Designing a minibinder against KstR2

The target is the HTH-type transcriptional repressor KstR2 from Bacillota: MKNNDVKLTNRDLQAIERRSQLLESAKELFAANGYHATTTRQITKNIGMADGLIYHYFPEGKKQILDIIIKEFVDDRWIQLEKDISEVTCDISLQEILFRLGNIIFKYIGNDKNILVILLREQNILSEEYTNTFNNHIKKVIYKTELILKEKAEKNEIKAFDFFMMANQFWSAIYTYILQNTLFGEKNLYSVSKEVYLEQIINYTQMTWKK

The starting design is a 72-residue minibinder: SKAELIQFAQLLFLLWFGADEDTGEEARALADREYARAQAQADPESQEQIRVLYGLLRDYLDGLIRRRERRQ

Computed backbone of the complex, before any changes:
């Protein structure tokens, strides 16, 4: 179908909306009940769709639906995340850099609890490709942080330690908060907002790195 | 105390993003040893959260080990 030749009808817009509703319904149910326990009937029931109609949108069934959900998170969202990270330069204070990097991770990763539950608890059904791609994305963020720390140390702003371990220390603290919030919710061990937590971790980290 | 939880979370992050198929068995052995150590010293609330994190880490590392076995 050519963009220049077609104006979408109300029926076309309904079909697009129903496809999107199916994807969101599936994401919620996969997170809540698990992939294997979720049926296509349950997915359609949530949005009032006839049971068999799901195969019109997704001929390969719930496996296709899962792949679409994961690919959006692993590919499309990370393009936007990497763009935001690339705009963080070293000509501002290390404190401000770490605030920006931490907030970017919270924005794109920490706010989507359903996809995080799926990635954490359904590892056995995720393709090796998706798992490797996601982990490589995180490794790139750690490496970017190492390069920033190296530059700051070269400018005599911080001590010259093992930059991988320094970056790992910072990111493990942020990742742990996200895991706690995702897995334990109200029982989150840290009992503060992500903004307060980020400020506290940055202050503590800078105290140990300061020359 | 909470120190064991923090230390175990740091280990979890390091092994999750640092281990690969070639190091998965060594990473699993380290995770098991540090889990036992952390549980011996942690307070009850920390023990529960360490247990959940260990389960996730164990499952991930077992996946790496299985992938290496399939490639041999």
């Amino acid at each position: 179908m050519k963009n220049n030749d077609v104006k979408l009808t109300n029926r076309d817009l309904q079909a697009i909306e129903r496809r999107s509703q199916l994807l969101e319904s599936a994401k919620e149910l996969f997170a809540a009940n698990g992939y294997h326990a979720t049926t296509t009937r349950q997915i359609t029931k949530n949005i009032g769709m006839a049971d068999g109609l799901i195969y019109h949108y997704f001929p390969e069934g719930k496996k296709q639906i899962l792949d679409i959900i994961i690919k959006e998170f692993v590919d499309d969202r990370w393009i936007q995340l990497e763009k935001d990270i690339s705009e963080v330069t070293c000509d501002i204070s290390l404190q401000e850099i770490l605030f920006r990097l931490g907030n970017i991770i919270f924005k794109y990763i920490g706010n989507d609890k359903n996809i995080l539950v799926i990635l954490l608890r359904e590892q056995n059904i995720l393709s090796e490709e998706y798992t490797n791609t996601f982990n490589n994305h995180i490794k790139k963020v750690i490496y970017k942080t190492e390069l920033i720390l190296k530059e700051k140390a070269e400018k005599n702003e911080i001590k010259a330690f093992d930059f991988f371990m320094m970056a790992n220390q910072f990111w493990s603290a942020i990742y742990t908060y996200i895991l706690q919030n995702t897995l334990f919710g109200e029982k989150n061990l840290y009992s503060v907002s992500k903004e307060v937590y980020l400020e506290q971790i940055i202050n503590y980290t800078q105290m140990t790195w300061k020359k | 105390s909470k120190a064991e939880l923090i230390q175990f979370a740091q280990l979890l992050f390091l092994l999750w993003f640092g281990a690969d198929e070639d190091t998965g068995e060594e990473a699993r052995a380290l995770a098991d040893r540090e889990y036992a150590r952390a549980q011996a010293q942690a307070d009850p609330e920390s023990q529960e959260q360490i247990r959940v994190l260990y389960g996730l880490l164990r499952d991930y590392l077992d996946g790496l080990i299985r992938r290496r076995e399939r490639r041999q």

All structures and binding effects described here are computed predictions, not measurements.

1. What effect is the binder substitution L5M expected to have on binding? Prediction: essentially none. In helix 1, L5 rests against target L189. Methionine keeps that contact and also reaches target Q180, but the extra reach brings no clear benefit. The starting design remains the current lead.

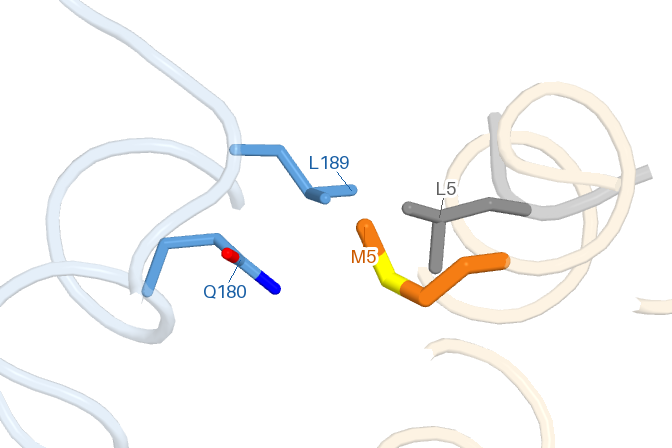
L5M beside target Q180 and L189, with the old side chain in gray, the new one in orange and target residues in blue. Only one of the repeated predictions is pictured each time, with dashes for its possible hydrogen bonds; only those that persist from model to model count as bonds in the text.

2. Does D59E make a better, worse or equivalent binder? Prediction: an equivalent one. In helix 3, D59 only grazes target Q123. Glutamate, longer by a methylene, lies against Q123 and hydrogen bonds to target N124, while binder W16 gains a hydrogen bond to target N135. These bonds may only repay the cost of displacing water from the polar groups. D59 stays.

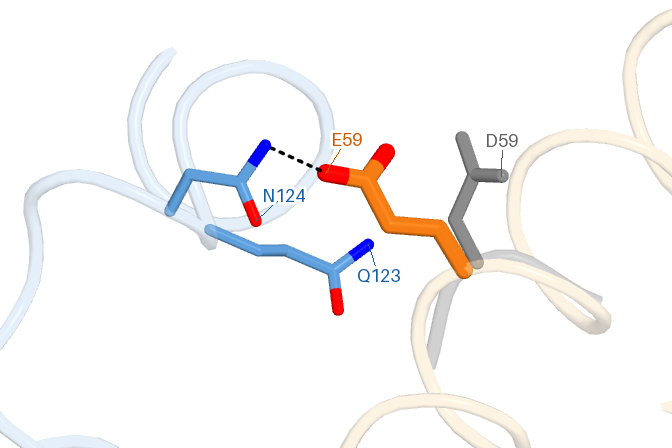
D59E with target Q123 and N124.

3. Does W16T raise, lower or preserve binding? Prediction: it preserves it. The tryptophan in helix 1 packs against target Q123, whereas the much smaller threonine just brushes target L120, N135 and Y175. Elsewhere, binder Y60 gains contact with target L120 and binder R70 hydrogen bonds to the backbone of target N124, which may offset the loss of the ring. The substitution is not carried forward.

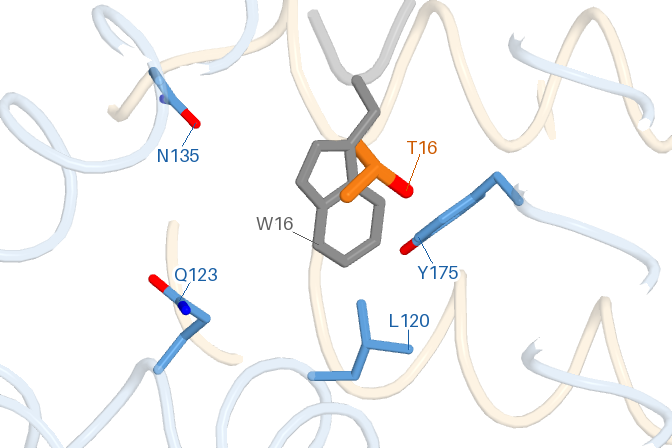
W16T with target L120, Q123, N135 and Y175.

4. What does Y60Q do to the interaction with the target? Prediction: it loosens it. From helix 3, Y60 leans on target Q123 and hydrogen bonds to target N135. Glutamine cannot be placed reliably in the model, so its contacts are uncertain. A plausible reading is that the rigid ring supplies packing and positions a polar group in a way that a flexible amide cannot. Y60 stays.

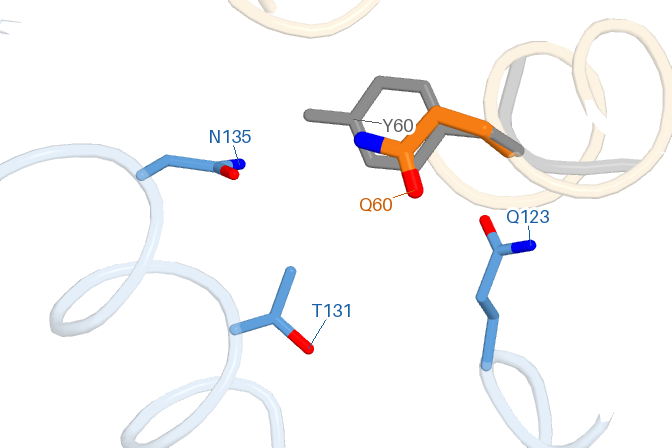
Y60Q with target Q123, T131 and N135.

5. Does A9Y reduce binding? Prediction: no, it increases it. In helix 1, A9 touches only target T176. Tyrosine keeps that contact, extends across target L179 and Q180, and hydrogen bonds to Q180. Binder L12 also settles against target Y175. A ring tipped with a hydroxyl appears to suit this partly greasy, partly polar patch, which alanine is too short to cover. The A9Y design becomes the current lead.

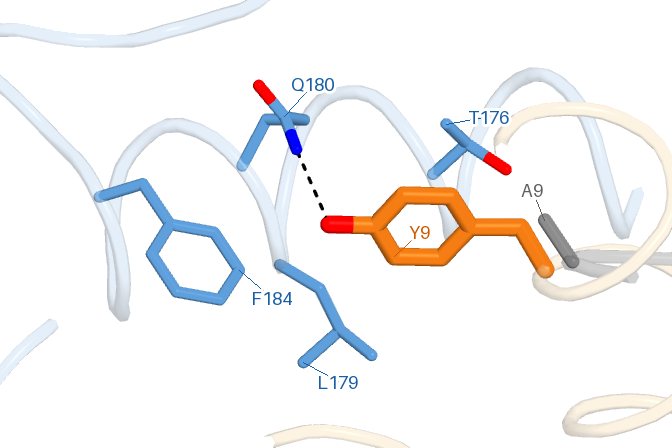
A9Y with target T176, L179, Q180 and F184.

6. What is the expected effect of K2H on binding? Prediction: it enhances binding. This loop position near the binder's N terminus lies against target L189 with either side chain, and the contact between binder L12 and target Y175 drops away. A compact, mostly neutral ring may be a better neighbor for leucine than charged lysine is, though the contacts do not explain the gain. The current lead is now K2H/A9Y.

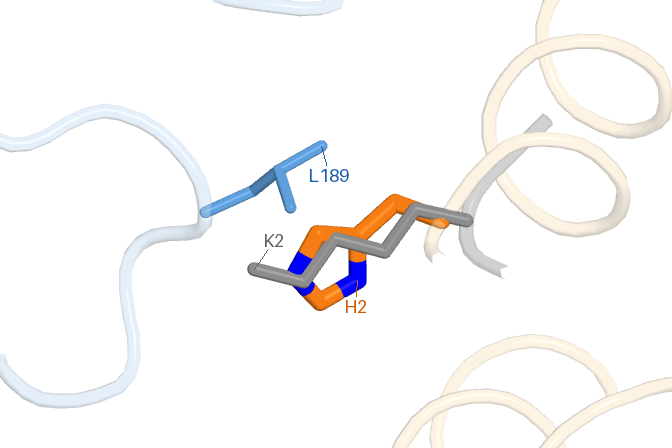
K2H with target L189.

7. Is the binder better, worse or equivalent with F17M? Prediction: worse. In helix 1, F17 nestles among target F134, N135, I138 and Y175. Methionine retains only I138 from that group. Its backbone gains a hydrogen bond to target K139, and binder L12 meets target Y175 again, but these do not make up the difference. The site seems to favor a broad aromatic face over a slender hydrophobic chain. F17 stays.

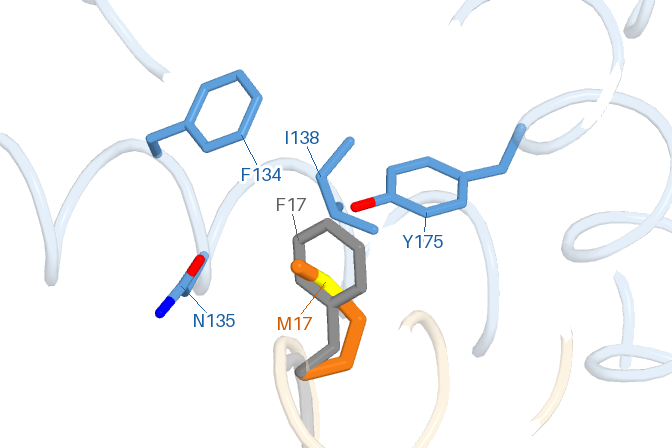
F17M with target F134, N135, I138 and Y175.

8. Is binding raised, lowered or preserved by Y9G? Prediction: it is lowered sharply. Glycine loses the tyrosine's packing against target L179 and Q180 and its hydrogen bond to Q180, and scarcely reaches target T176. New contacts from binder I6, L12 and E45 to target Y190, Y175 and L189, respectively, do not compensate. Besides uncovering the patch, glycine probably makes helix 1 less stable. Y9 stays.

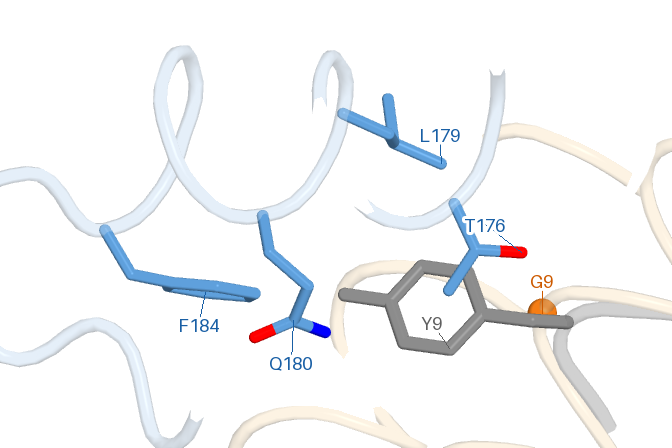
Y9G with target T176, L179, Q180 and F184.

9. How does Y9V affect the interaction? Prediction: it loosens it. Like the original alanine, valine packs only against target T176, giving up target L179 and Q180 along with the hydrogen bond. Binder Q49 picks up target L189, but that is not enough. Taken together, the variants at position 9 suggest that a side chain needs the length to span this patch. The current lead keeps its tyrosine.

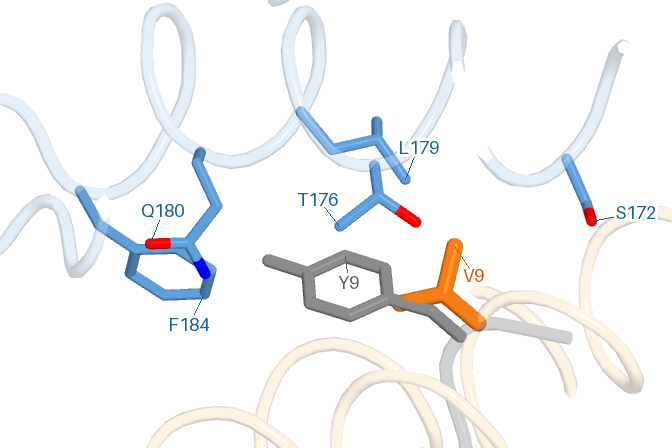
Y9V with target S172, T176, L179, Q180 and F184.

10. Does D22E weaken binding? Prediction: no, it strengthens it. Neither aspartate nor glutamate at this loop position makes lasting contact with the target, and the charge is unchanged. Elsewhere, binder L12 regains target Y175 and binder R67 forms a hydrogen bond to target N132. The benefit is presumably indirect, perhaps through the way the loop positions the helices. The current lead becomes K2H/A9Y/D22E.

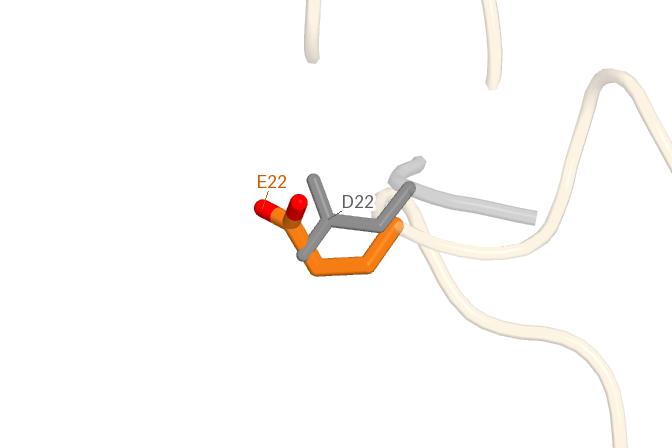
D22E, with no target residue near enough to be shown.

11. What should L12I be expected to do to binding? Prediction: diminish it greatly. Both isomers lie against target Y175 from helix 1, although binder Q49 loses its hydrogen bond to the backbone of target K187. The contacts alone hardly explain so large a drop. Isoleucine branches next to the backbone, which may strain the helix or shift how it sits on the target. The substitution is discarded.

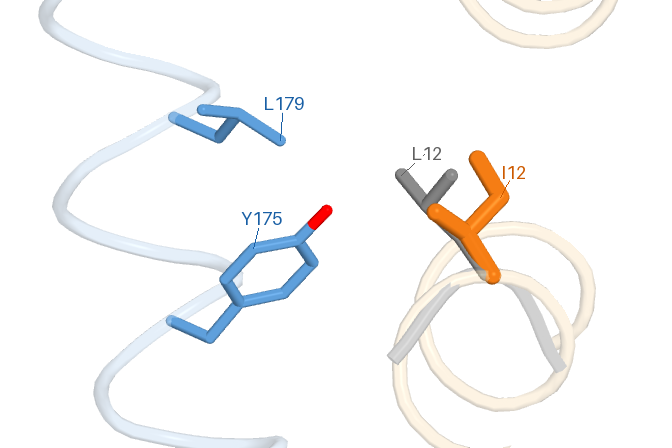
L12I with target Y175 and L179.

12. Does Q10K give a better, worse or equivalent binder? Prediction: a worse one. Glutamine and lysine both only skim target S172 from helix 1, so the contacts offer no explanation. One possibility is that glutamine's neutral amide suits these surroundings better than a positive charge does. The current lead is unchanged.

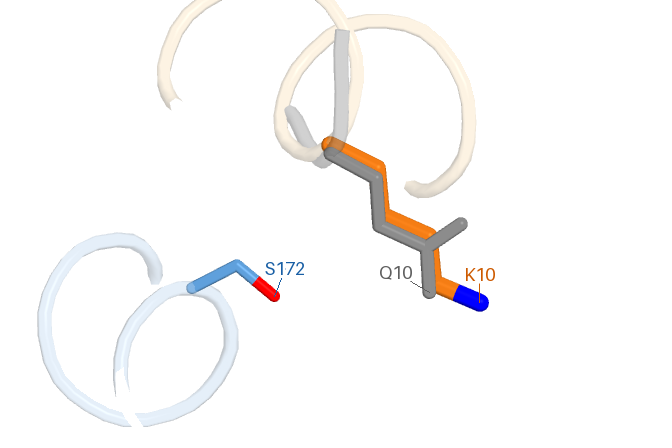
Q10K with target S172.

13. Will L56V raise, lower or preserve binding? Prediction: it lowers it. In helix 3, L56 fits against target L120 and R121, and its backbone hydrogen bonds to target Q123. Valine keeps L120 and the backbone bond but no longer reaches R121. Its shorter side chain is a likely cause, and its weaker preference for helices may contribute. L56 stays.

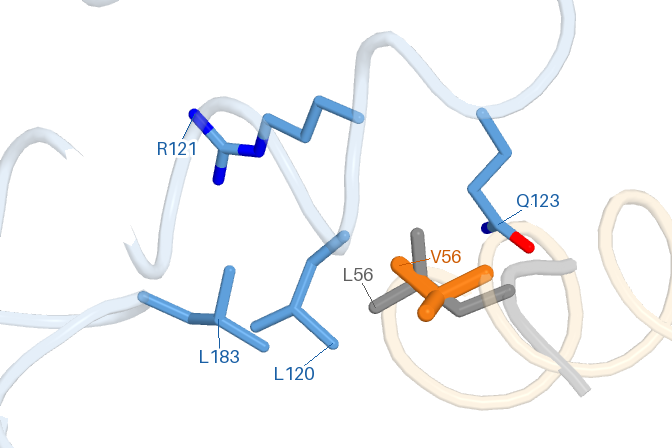
L56V with target L120, R121, Q123 and L183.

14. What does L12H do to the interaction? Prediction: it tightens it. Histidine keeps leucine's packing against target Y175 and adds a hydrogen bond to it. The backbone of binder F17 also bonds to target K139, binder Y60 gains contact with target Q123, and binder L56 trades its backbone bond to Q123 for packing against target L183. A polar ring seems a good partner for tyrosine, and unlike isoleucine it has no branch beside the backbone. L12H joins the current lead.

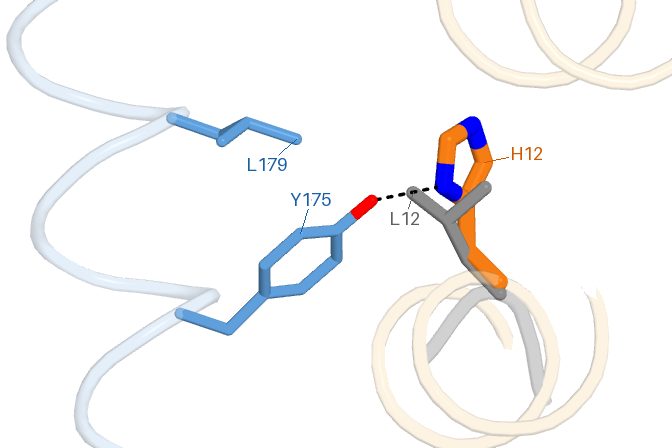
L12H with target Y175 and L179.

15. Does Q10A reduce binding to the target? Prediction: yes, it reduces it. Alanine, like glutamine, makes only glancing contact with target S172, so again the contacts leave the result unexplained. Since both lysine and alanine fall short, charge alone cannot be the reason, and glutamine's combination of length and neutral polarity may matter. Q10 stays.

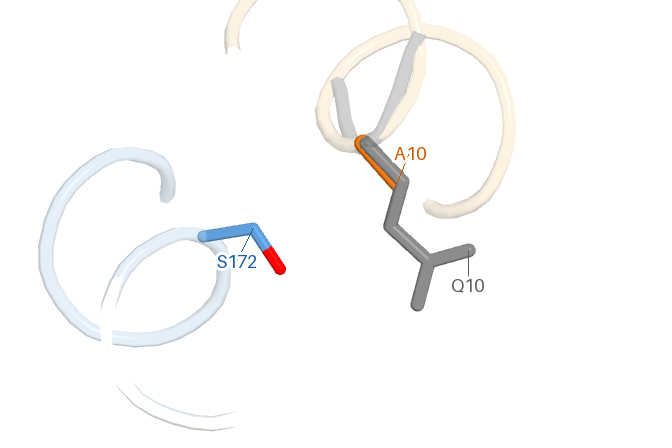
Q10A with target S172.

The best design overall, K2H/A9Y/L12H/D22E, has a confidently modelled interface and is predicted to bind far better than the starting design: SHAELIQFYQLHFLLWFGADEETGEEARALADREYARAQAQADPESQEQIRVLYGLLRDYLDGLIRRRERRQ

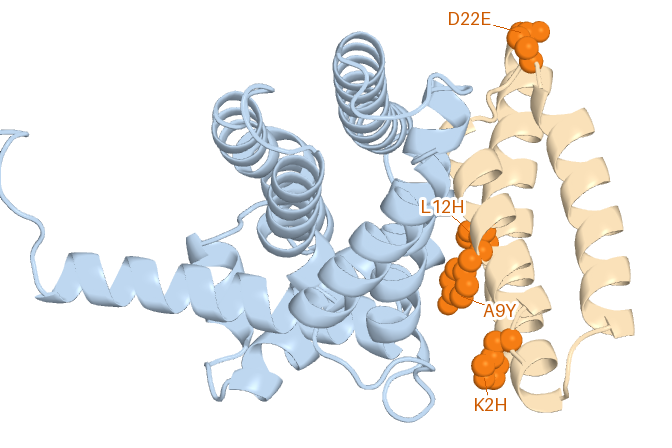
The final complex, with the target in pale blue, the binder in pale orange and the side chains that differ from the start as orange spheres.

For KstR2, the predictions favor a binder that presents a row of rings along helix 1. Tyrosine at position 9 spans target T176, L179 and Q180, and histidine at position 12 meets target Y175, each combining packing with a hydrogen bond. Phenylalanine at position 17 fills the site formed by target F134, N135, I138 and Y175. Binder F13 sits among target I142, N168, W171, S172 and Y175 and looks central, though no step tests it.

On helix 3, the predictions favor leucine at position 56, against target L120, R121 and L183, and tyrosine at position 60, against target Q123 and N135. Untested contacts add to this face: binder Q49 and V52 rest on target F184, and binder R67 and R70 form salt bridges with target E128. Binder H2, Q10 and E22 are also preferred, for reasons the contacts do not reveal.

The predictions argue against small residues at binder position 9, flexible chains in place of the rings at 17 and 60, branching next to the backbone at 12 and 56, and lysine or alanine at 10. Positions 5, 16 and 59 tolerate the substitutions tried, and the results at 5 and 59 show that added contacts do not always improve predicted binding.